# Nanobody mutations against a Chloroflexota nucleotidyl transferase domain protein

The starting design was a 113-residue nanobody modelled against helices of a polymerase nucleotidyl transferase domain-containing protein from Chloroflexota.

Target: MNPILQKLQSKAIADYCRRWQVVELAVFGSVLRDDFSDESDIDLLLTFDDSAQGTLYEYVLMKEEMEKFLSRDVDLIDRRALQRSKNRIRREDIEQTAKTIFT

Starting binder: DVQLQASGGGSVQAGGSLRLSCVASQNIFDLLSMGWYRQVPGSQRERVALISDKYALLAGSVEGRFTISRDNAKNSIYLQMNNLKPEDSAVYYCRAAGETEYWGQGTQVTVSS

The predicted pose of the binder on its target:
């Protein structure tokens, strides 16, 4: 198993999701493919509970915590924002290939 | 296992100030973030402030009145509470995120009219 995927299945990630009101966490992009490298960003897709505040300050702290935990750059994508995206090809590819890690 | 020791609570008149301290038993650079939560009896703990290596976040209800800071050399975080109001009365808990969630035992803050 990819070491990044192994870390994402830890208790720390469950705690992270509860703290930030994330009801589903999924990975997508290169972490799931053979072209994944030490230089690849980690792409995460998050579904928030309705109670989540979603401020810019919360996003920067969420990103910093995850980057420190994984020792990698991450991209955090809000699933609702993805569903409103006009880039149909990217949206459909992500939704079809994302692997759920936490619910 | 990380131990968190909170202190600095007490009683104060409305408009007064208090400074809370929380000392961690390990290097806080090894933690993802730290912060302060507060709880009144019968309610859930609510987030007051968070701090990480680069950023800080304050709850809207305390923004402009409270400041969070950290001192890496002392493995400590602080909550400076100014212009205190009776609704700030609560038990204040220090929290850290690491391999798991860690909580201190709390320190009582009481603000009288």
């Amino acid at each position: 198993m990819n070491p990044i995927l192994q870390k994402l299945q830890s208790k720390a990630i469950a705690d992270y999701c509860r703290r930030w009101q994330v009801v589903e966490l999924a990975v997508f992009g290169s972490v799931l493919r053979d072209d994944f490298s030490d230089e690849s960003d980690i792409d995460l897709l998050l579904t928030f509970d309705d109670s989540a505040q979603g401020t810019l300050y919360e996003y920067v702290l969420m990103k910093e915590e995850m980057e420190k935990f994984l020792s990698r750059d991450v991209d955090l994508i809000d699933r609702r924002a993805l569903q409103r995206s006009k880039n149909r090809i990217r949206r459909e590819d992500i939704e079809q290939t994302a692997k759920t890690i936490f619910t | 296992d990380v131990q968190l020791q909170a202190s600095g609570g007490g009683s104060v008149q409305a408009g007064g100030s208090l400074r809370l301290s929380c000392v961690a038993s390990q290097n806080i650079f090894d933690l993802l973030s730290m912060g302060w939560y507060r709880q009144v009896p019968g309610s859930q703990r609510e987030r007051v402030a968070l701090i990480s290596d680069k950023y800080a976040l304050l709850a809207g209800s305390v923004e402009g009145r409270f400041t969070i800071s950290r001192d890496n050399a002392k493995n400590s975080i602080y909550l400076q509470m100014n212009n205190l109001k009776p609704e700030d009365s609560a038990v204040y808990y220090c929290r850290a995120a690491g391999e798991t969630e860690y909580w201190g035992q709390g320190t009582q803050v009481t603000v009288s009219s």

Numbering is sequential along each chain, not by an antibody scheme. The binder's CDR1 loop lay against target Glu65, Lys68 and Phe69, while CDR2 covered target Trp20, Val60, Leu61 and Glu64. CDR3 reached target Lys11, Asp15 and Arg19, and framework Arg47 formed a salt bridge with target Glu58. All structures and outcomes here were computed, not measured.

Each trial mutated the current lead, the best binder so far.

## Trial 1: D53Y

Binder Asp53 had a salt bridge with target Lys68 and a backbone hydrogen bond to Glu64. D53Y was predicted to be strongly affinity-reducing. The variant could not be placed reliably; losing the charge pair may have contributed.

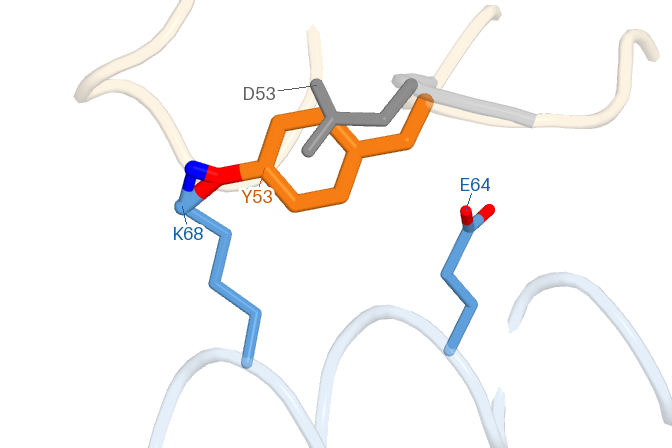
D53Y beside target Glu64 and Lys68, with the old side chain gray, the new one orange and target residues blue. Only one of the repeated predictions is pictured each time, with dashes for its possible hydrogen bonds; some don't hold up in repeat predictions, and the text doesn't count them.

## Trial 2: S52N

Binder Ser52 hydrogen-bonded to target Glu64. For S52N, expected binding was far weaker than the current lead's. No dependable pose emerged, perhaps because the site had little room beyond a serine.

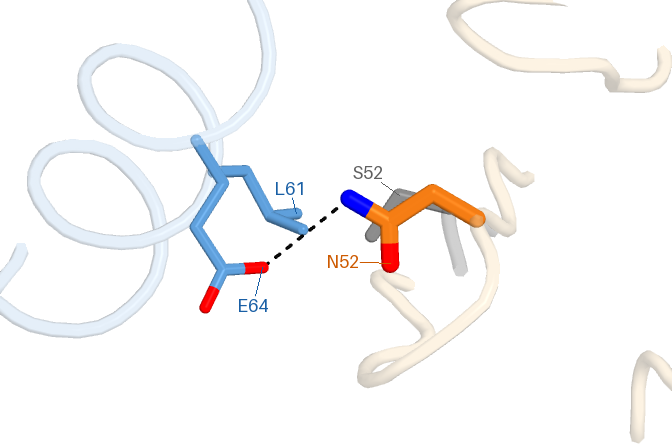
S52N with target Leu61 and Glu64.

## Trial 3: L31F

The backbone of binder Leu31 hydrogen-bonded to target Lys68. Once L31F was introduced, the predicted interaction strengthened, and the mutation was kept. Phe31 retained that bond, while binder Thr100 lost its hydrogen bond to target Asp15. These contacts did not explain the gain.

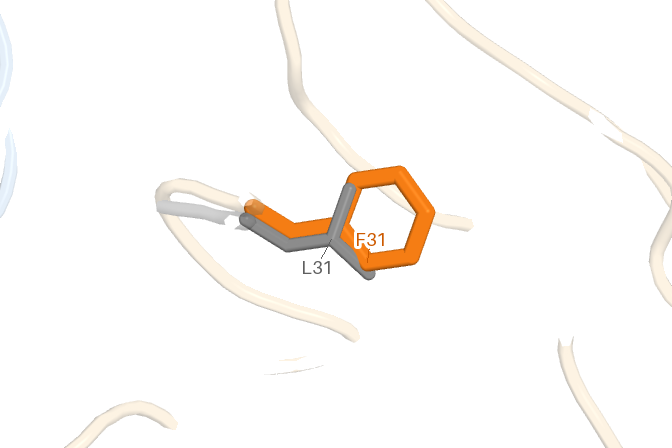
L31F, with no target residue near enough to draw.

## Trial 4: R95L

Binder Arg95 rested against target Arg19, bringing positive charges together. Predicted affinity for R95L improved on the current lead, and it was carried forward. Leu95 only grazed Arg19, whose backbone gained a hydrogen bond from binder Arg47. Relief of repulsion was the likely benefit.

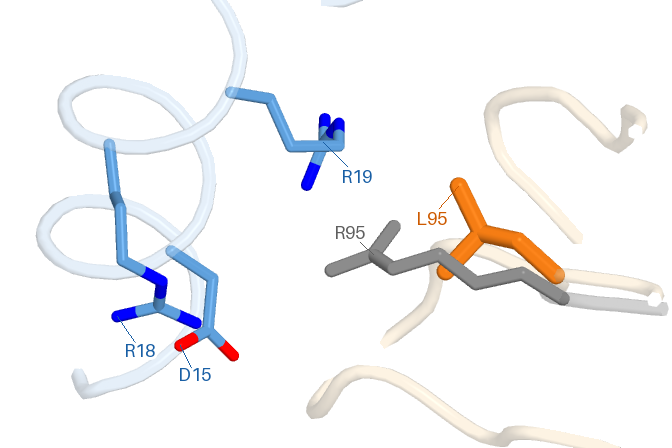
R95L with target Asp15, Arg18 and Arg19.

## Trial 5: S52F/L57V/E101D

Binder Ser52 hydrogen-bonded to target Glu64, Leu57 lay against target Trp20 and Glu58, and Glu101 engaged target Asp15, Arg18 and Arg19. S52F/L57V/E101D was computed to reduce affinity sharply.

Asp101 kept the glutamate's contacts, and Val57 met target Tyr57, Glu58 and Leu61. Phe52 traded the hydrogen bond for packing, and binder Asp53 lost its salt bridge to target Lys68. Bulk at position 52 was a plausible cause, though not isolated.

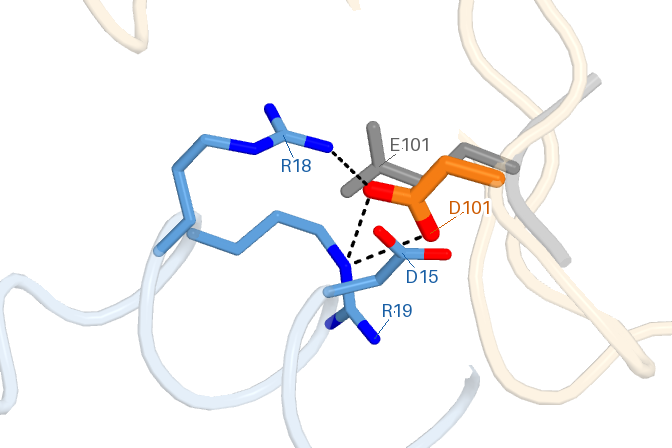
E101D with target Asp15, Arg18 and Arg19.

## Trial 6: S33G

Binder Ser33 sat against target Glu65 and hydrogen-bonded to it. The S33G variant was expected to bind much more weakly than the current lead. Gly33 made no lasting target contact, suggesting that the serine hydroxyl had been an important anchor.

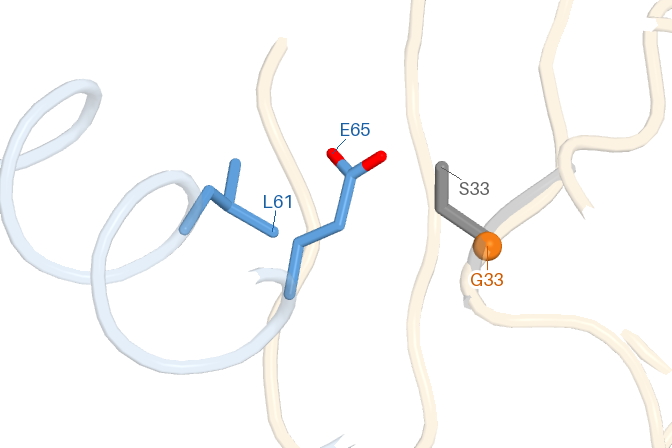
S33G with target Leu61 and Glu65.

## Trial 7: A97K

Binder Ala97 lightly brushed target Arg19. With A97K, the modelled interaction weakened greatly. The pose was uncertain, but a long, positive side chain would probably sit poorly beside that arginine.

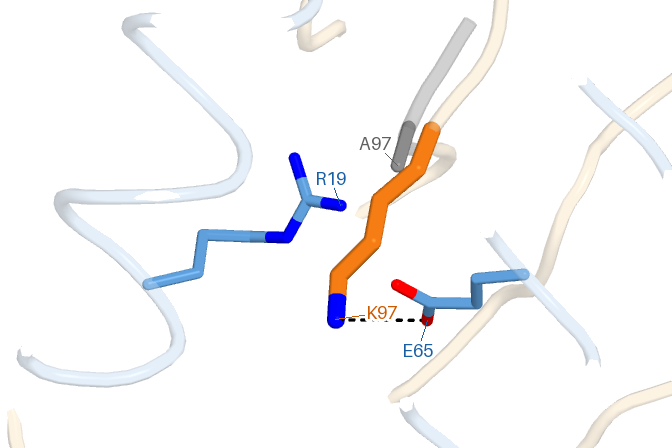
A97K with target Arg19 and Glu65.

## Trial 8: L32Y/D53T/Y55T

Binder Leu32 contacted target Glu65, Lys68 and Phe69; Asp53 paired with target Lys68; and Tyr55 covered target Val60 and Glu64. Predicted affinity for L32Y/D53T/Y55T showed a steep decline from the current lead.

Tyr32 kept the same neighbours, and Thr55 hydrogen-bonded to target Glu64. However, target Lys68 lost the salt bridge and its bonds to the backbone of binder Phe29 and Phe31. That loosened grip probably mattered, though no mutation could be singled out.

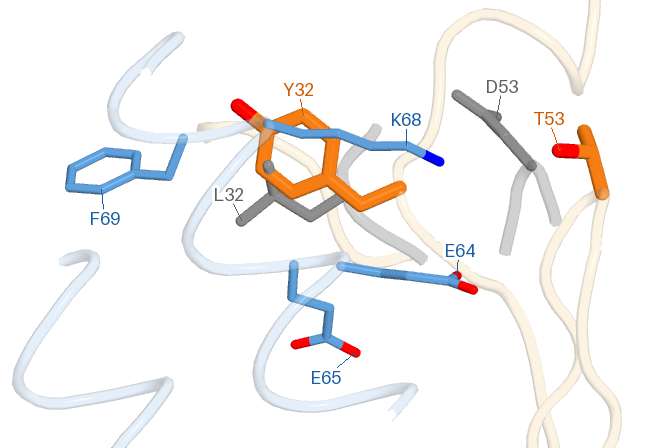
L32Y/D53T with target Glu64, Glu65, Lys68 and Phe69.

## Trial 9: E99G

Binder Glu99 only just reached target Lys11 and Ala12. E99G was predicted to be affinity-reducing. Gly99 still skimmed Ala12, but hydrogen bonds from binder Thr100 and Glu101 to target Lys11 and Asp15 disappeared. Glycine may have made CDR3 too flexible.

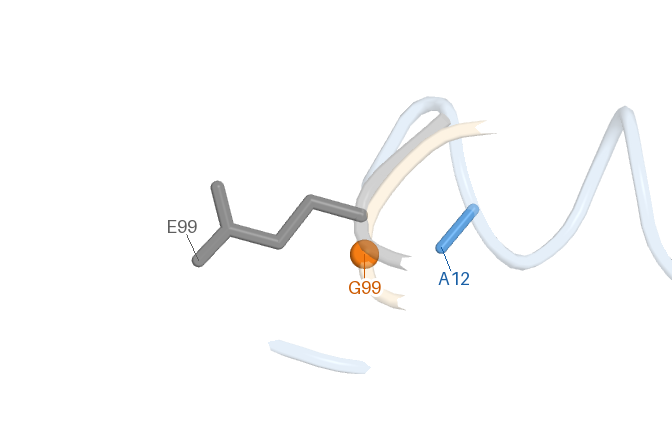
E99G with target Ala12.

## Trial 10: F31Y/L32I/L95P

Binder Phe31 and Leu32 both engaged target Lys68, while Leu95 grazed target Arg19. For F31Y/L32I/L95P, expected binding was far below the current lead's.

The binder shifted. Tyr31 leaned on target Lys68 and Phe69, but the CDR1 backbone bonds to Lys68 were gone. Ile32 scarcely met the target, and Pro95 had no stable contact. Branching at 32 or proline at 95 might have distorted the loops, but their effects could not be separated.

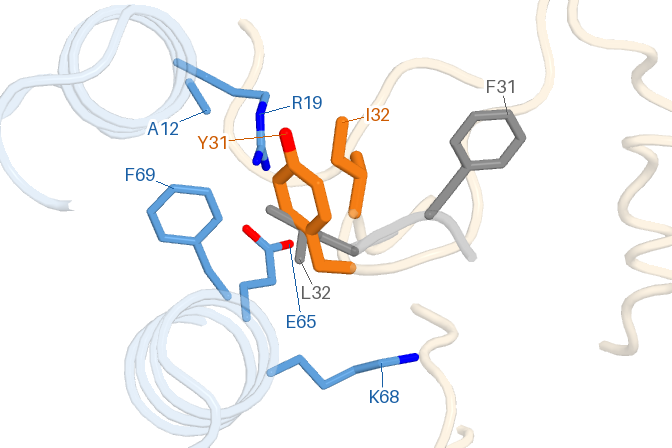
F31Y/L32I with target Arg19, Glu65, Lys68 and Phe69.

## Trial 11: F29S/Y55T/L57V

Binder Phe29 bonded through its backbone to target Lys68, Tyr55 covered target Val60 and Glu64, and Leu57 met target Trp20 and Glu58. Once F29S/Y55T/L57V was introduced, the predicted interaction strengthened, and this variant became the current lead.

Ser29 kept the backbone bond. Thr55 nestled against target Val60 and Leu61 and hydrogen-bonded to Glu64, while Val57 contacted target Tyr57, Glu58 and Leu61. Compact, branched side chains seemed to suit this helix, although the gain belonged to the whole set. Y55T and L57V had each appeared in a losing combination, which suggested that their earlier partners caused those losses.

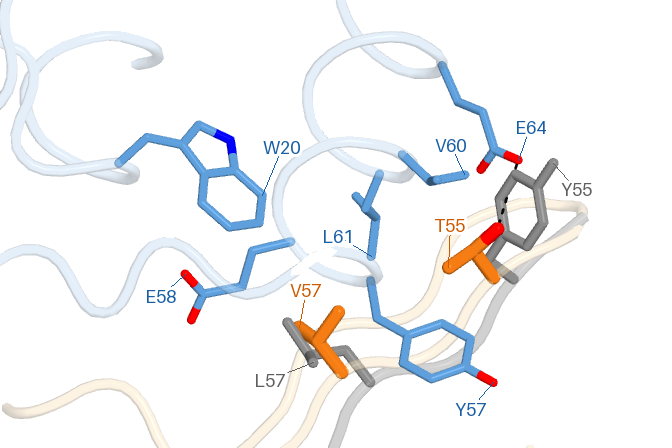
Y55T/L57V with target Trp20, Tyr57, Glu58, Val60, Leu61 and Glu64.

## Trial 12: L32K/T55V/L95D

Binder Leu32 lay against target Glu65, Lys68 and Phe69, Thr55 hydrogen-bonded to target Glu64, and Leu95 brushed target Arg19. L32K/T55V/L95D was computed to be strongly affinity-reducing. No reliable pose was found. A positive charge near target Lys68 and removal of the threonine hydroxyl were both possible causes.

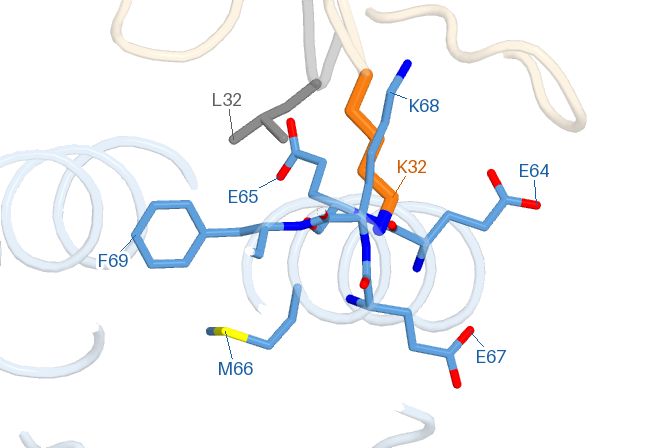
L32K, overlaid on the earlier design's pose, with target Glu64 through Phe69.

## Trial 13: E101L

Binder Glu101 formed a salt bridge with target Arg19 and a backbone hydrogen bond to the like-charged target Asp15. E101L was expected to bind more weakly than the current lead. Leu101 touched both residues but made neither bond, so those polar contacts apparently outweighed any repulsion from Asp15.

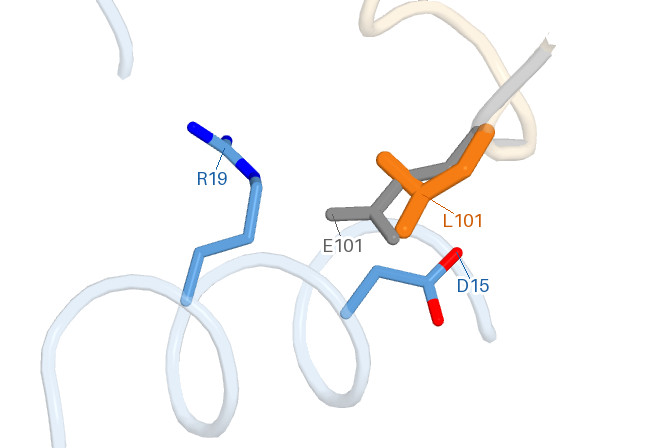
E101L with target Asp15 and Arg19.

## Trial 14: S33Y

Binder Ser33 still hydrogen-bonded to target Glu65. With S33Y, the modelled interaction weakened sharply. Tyr33 hydrogen-bonded to target Arg19, Trp20 and Glu65, but CDR1 lost its backbone bonds to target Lys68 and its contact with Phe69. The ring probably won its new contacts by displacing the loop.

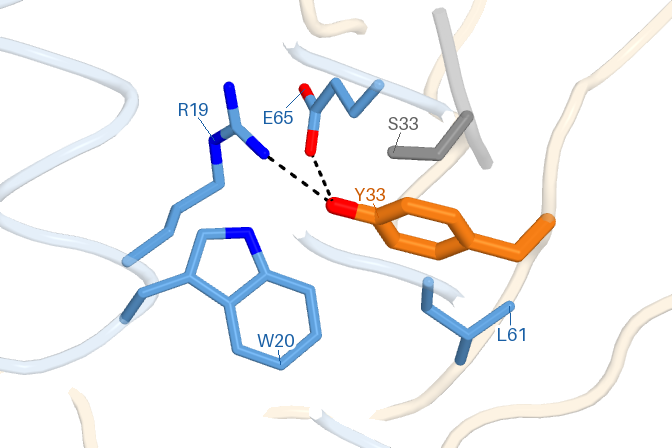
S33Y with target Arg19, Trp20, Leu61 and Glu65.

## Trial 15: S29E/S33I/E101R

Binder Ser29, Ser33 and Glu101 engaged target Lys68, Glu65 and Arg19, respectively. Predicted affinity for S29E/S33I/E101R fell far below the current lead's. The variant had no trustworthy placement. Losing the hydroxyl at 33 and putting a positive charge near target Arg19 could both have contributed.

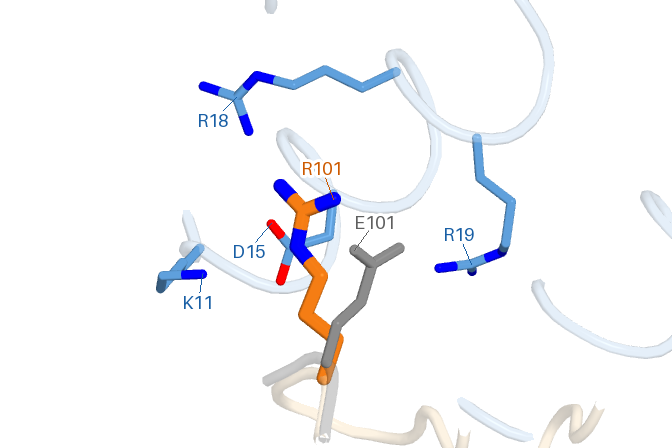
E101R, overlaid on the earlier design's pose, with target Lys11, Asp15, Arg18 and Arg19.

## Trial 16: S29D

Binder Ser29 held target Lys68 through a backbone hydrogen bond. S29D was predicted to be roughly affinity-neutral and was not kept. Asp29 made the same bond, which presumably depended little on the side chain.

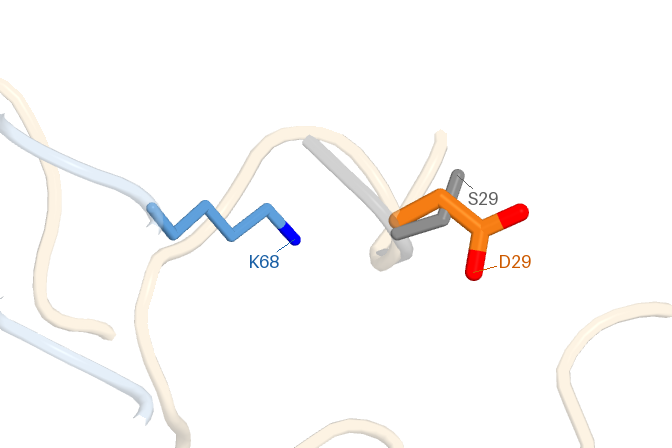
S29D with target Lys68.

## Trial 17: L58V

Binder Leu58 had no persistent target contact. For L58V, expected binding was about on par with that of the current lead, which stayed unchanged. Val58 also lacked steady contact, consistent with a position outside the interface.

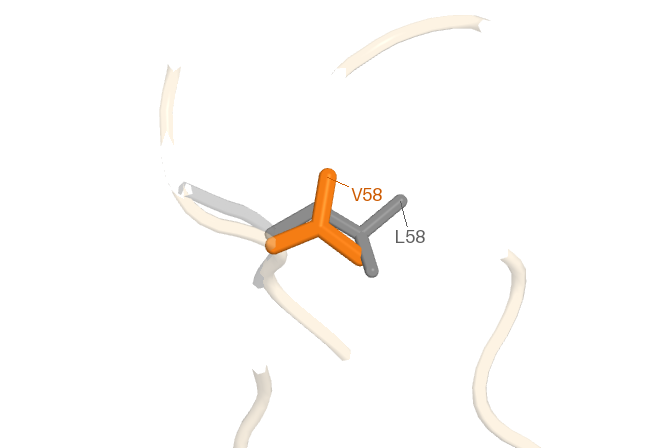
L58V, with no target residue near enough to draw.

## The resulting design

The best design came from trial 11 and carried F29S/L31F/Y55T/L57V/R95L. It was predicted to bind far better than the start, with a confidently modelled interface.

Final binder: DVQLQASGGGSVQAGGSLRLSCVASQNISDFLSMGWYRQVPGSQRERVALISDKTAVLAGSVEGRFTISRDNAKNSIYLQMNNLKPEDSAVYYCLAAGETEYWGQGTQVTVSS

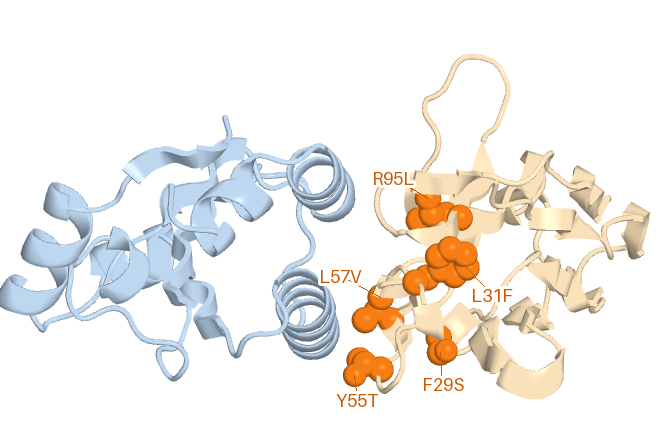
The final complex, with the target pale blue, the binder pale orange and side chains that differ from the start as orange spheres.

## What this target wants from a binder

The predictions favored a firm hold on target Lys68, through the binder backbone at 29 and 31, leucine packing at 32 and an aspartate at 53. Position 29 accepted serine or aspartate, and phenylalanine outperformed leucine at 31.

Target Glu64 and Glu65 were best matched by small hydroxyl side chains: binder Ser33, Ser52 and Thr55. Binder Leu50 and Val57 supplied nonpolar packing near target Trp20 and Leu61, and binder Arg47 paired with target Glu58. Thr55 and Val57 were supported only as part of a combination. Around target Arg19, the predictions favored an uncharged leucine at binder position 95 and a glutamate at 101.

They disfavored larger side chains at binder positions 33 and 52, glycine at 33 or 99, positive charge near target Arg19, and new contacts gained at the expense of target Lys68.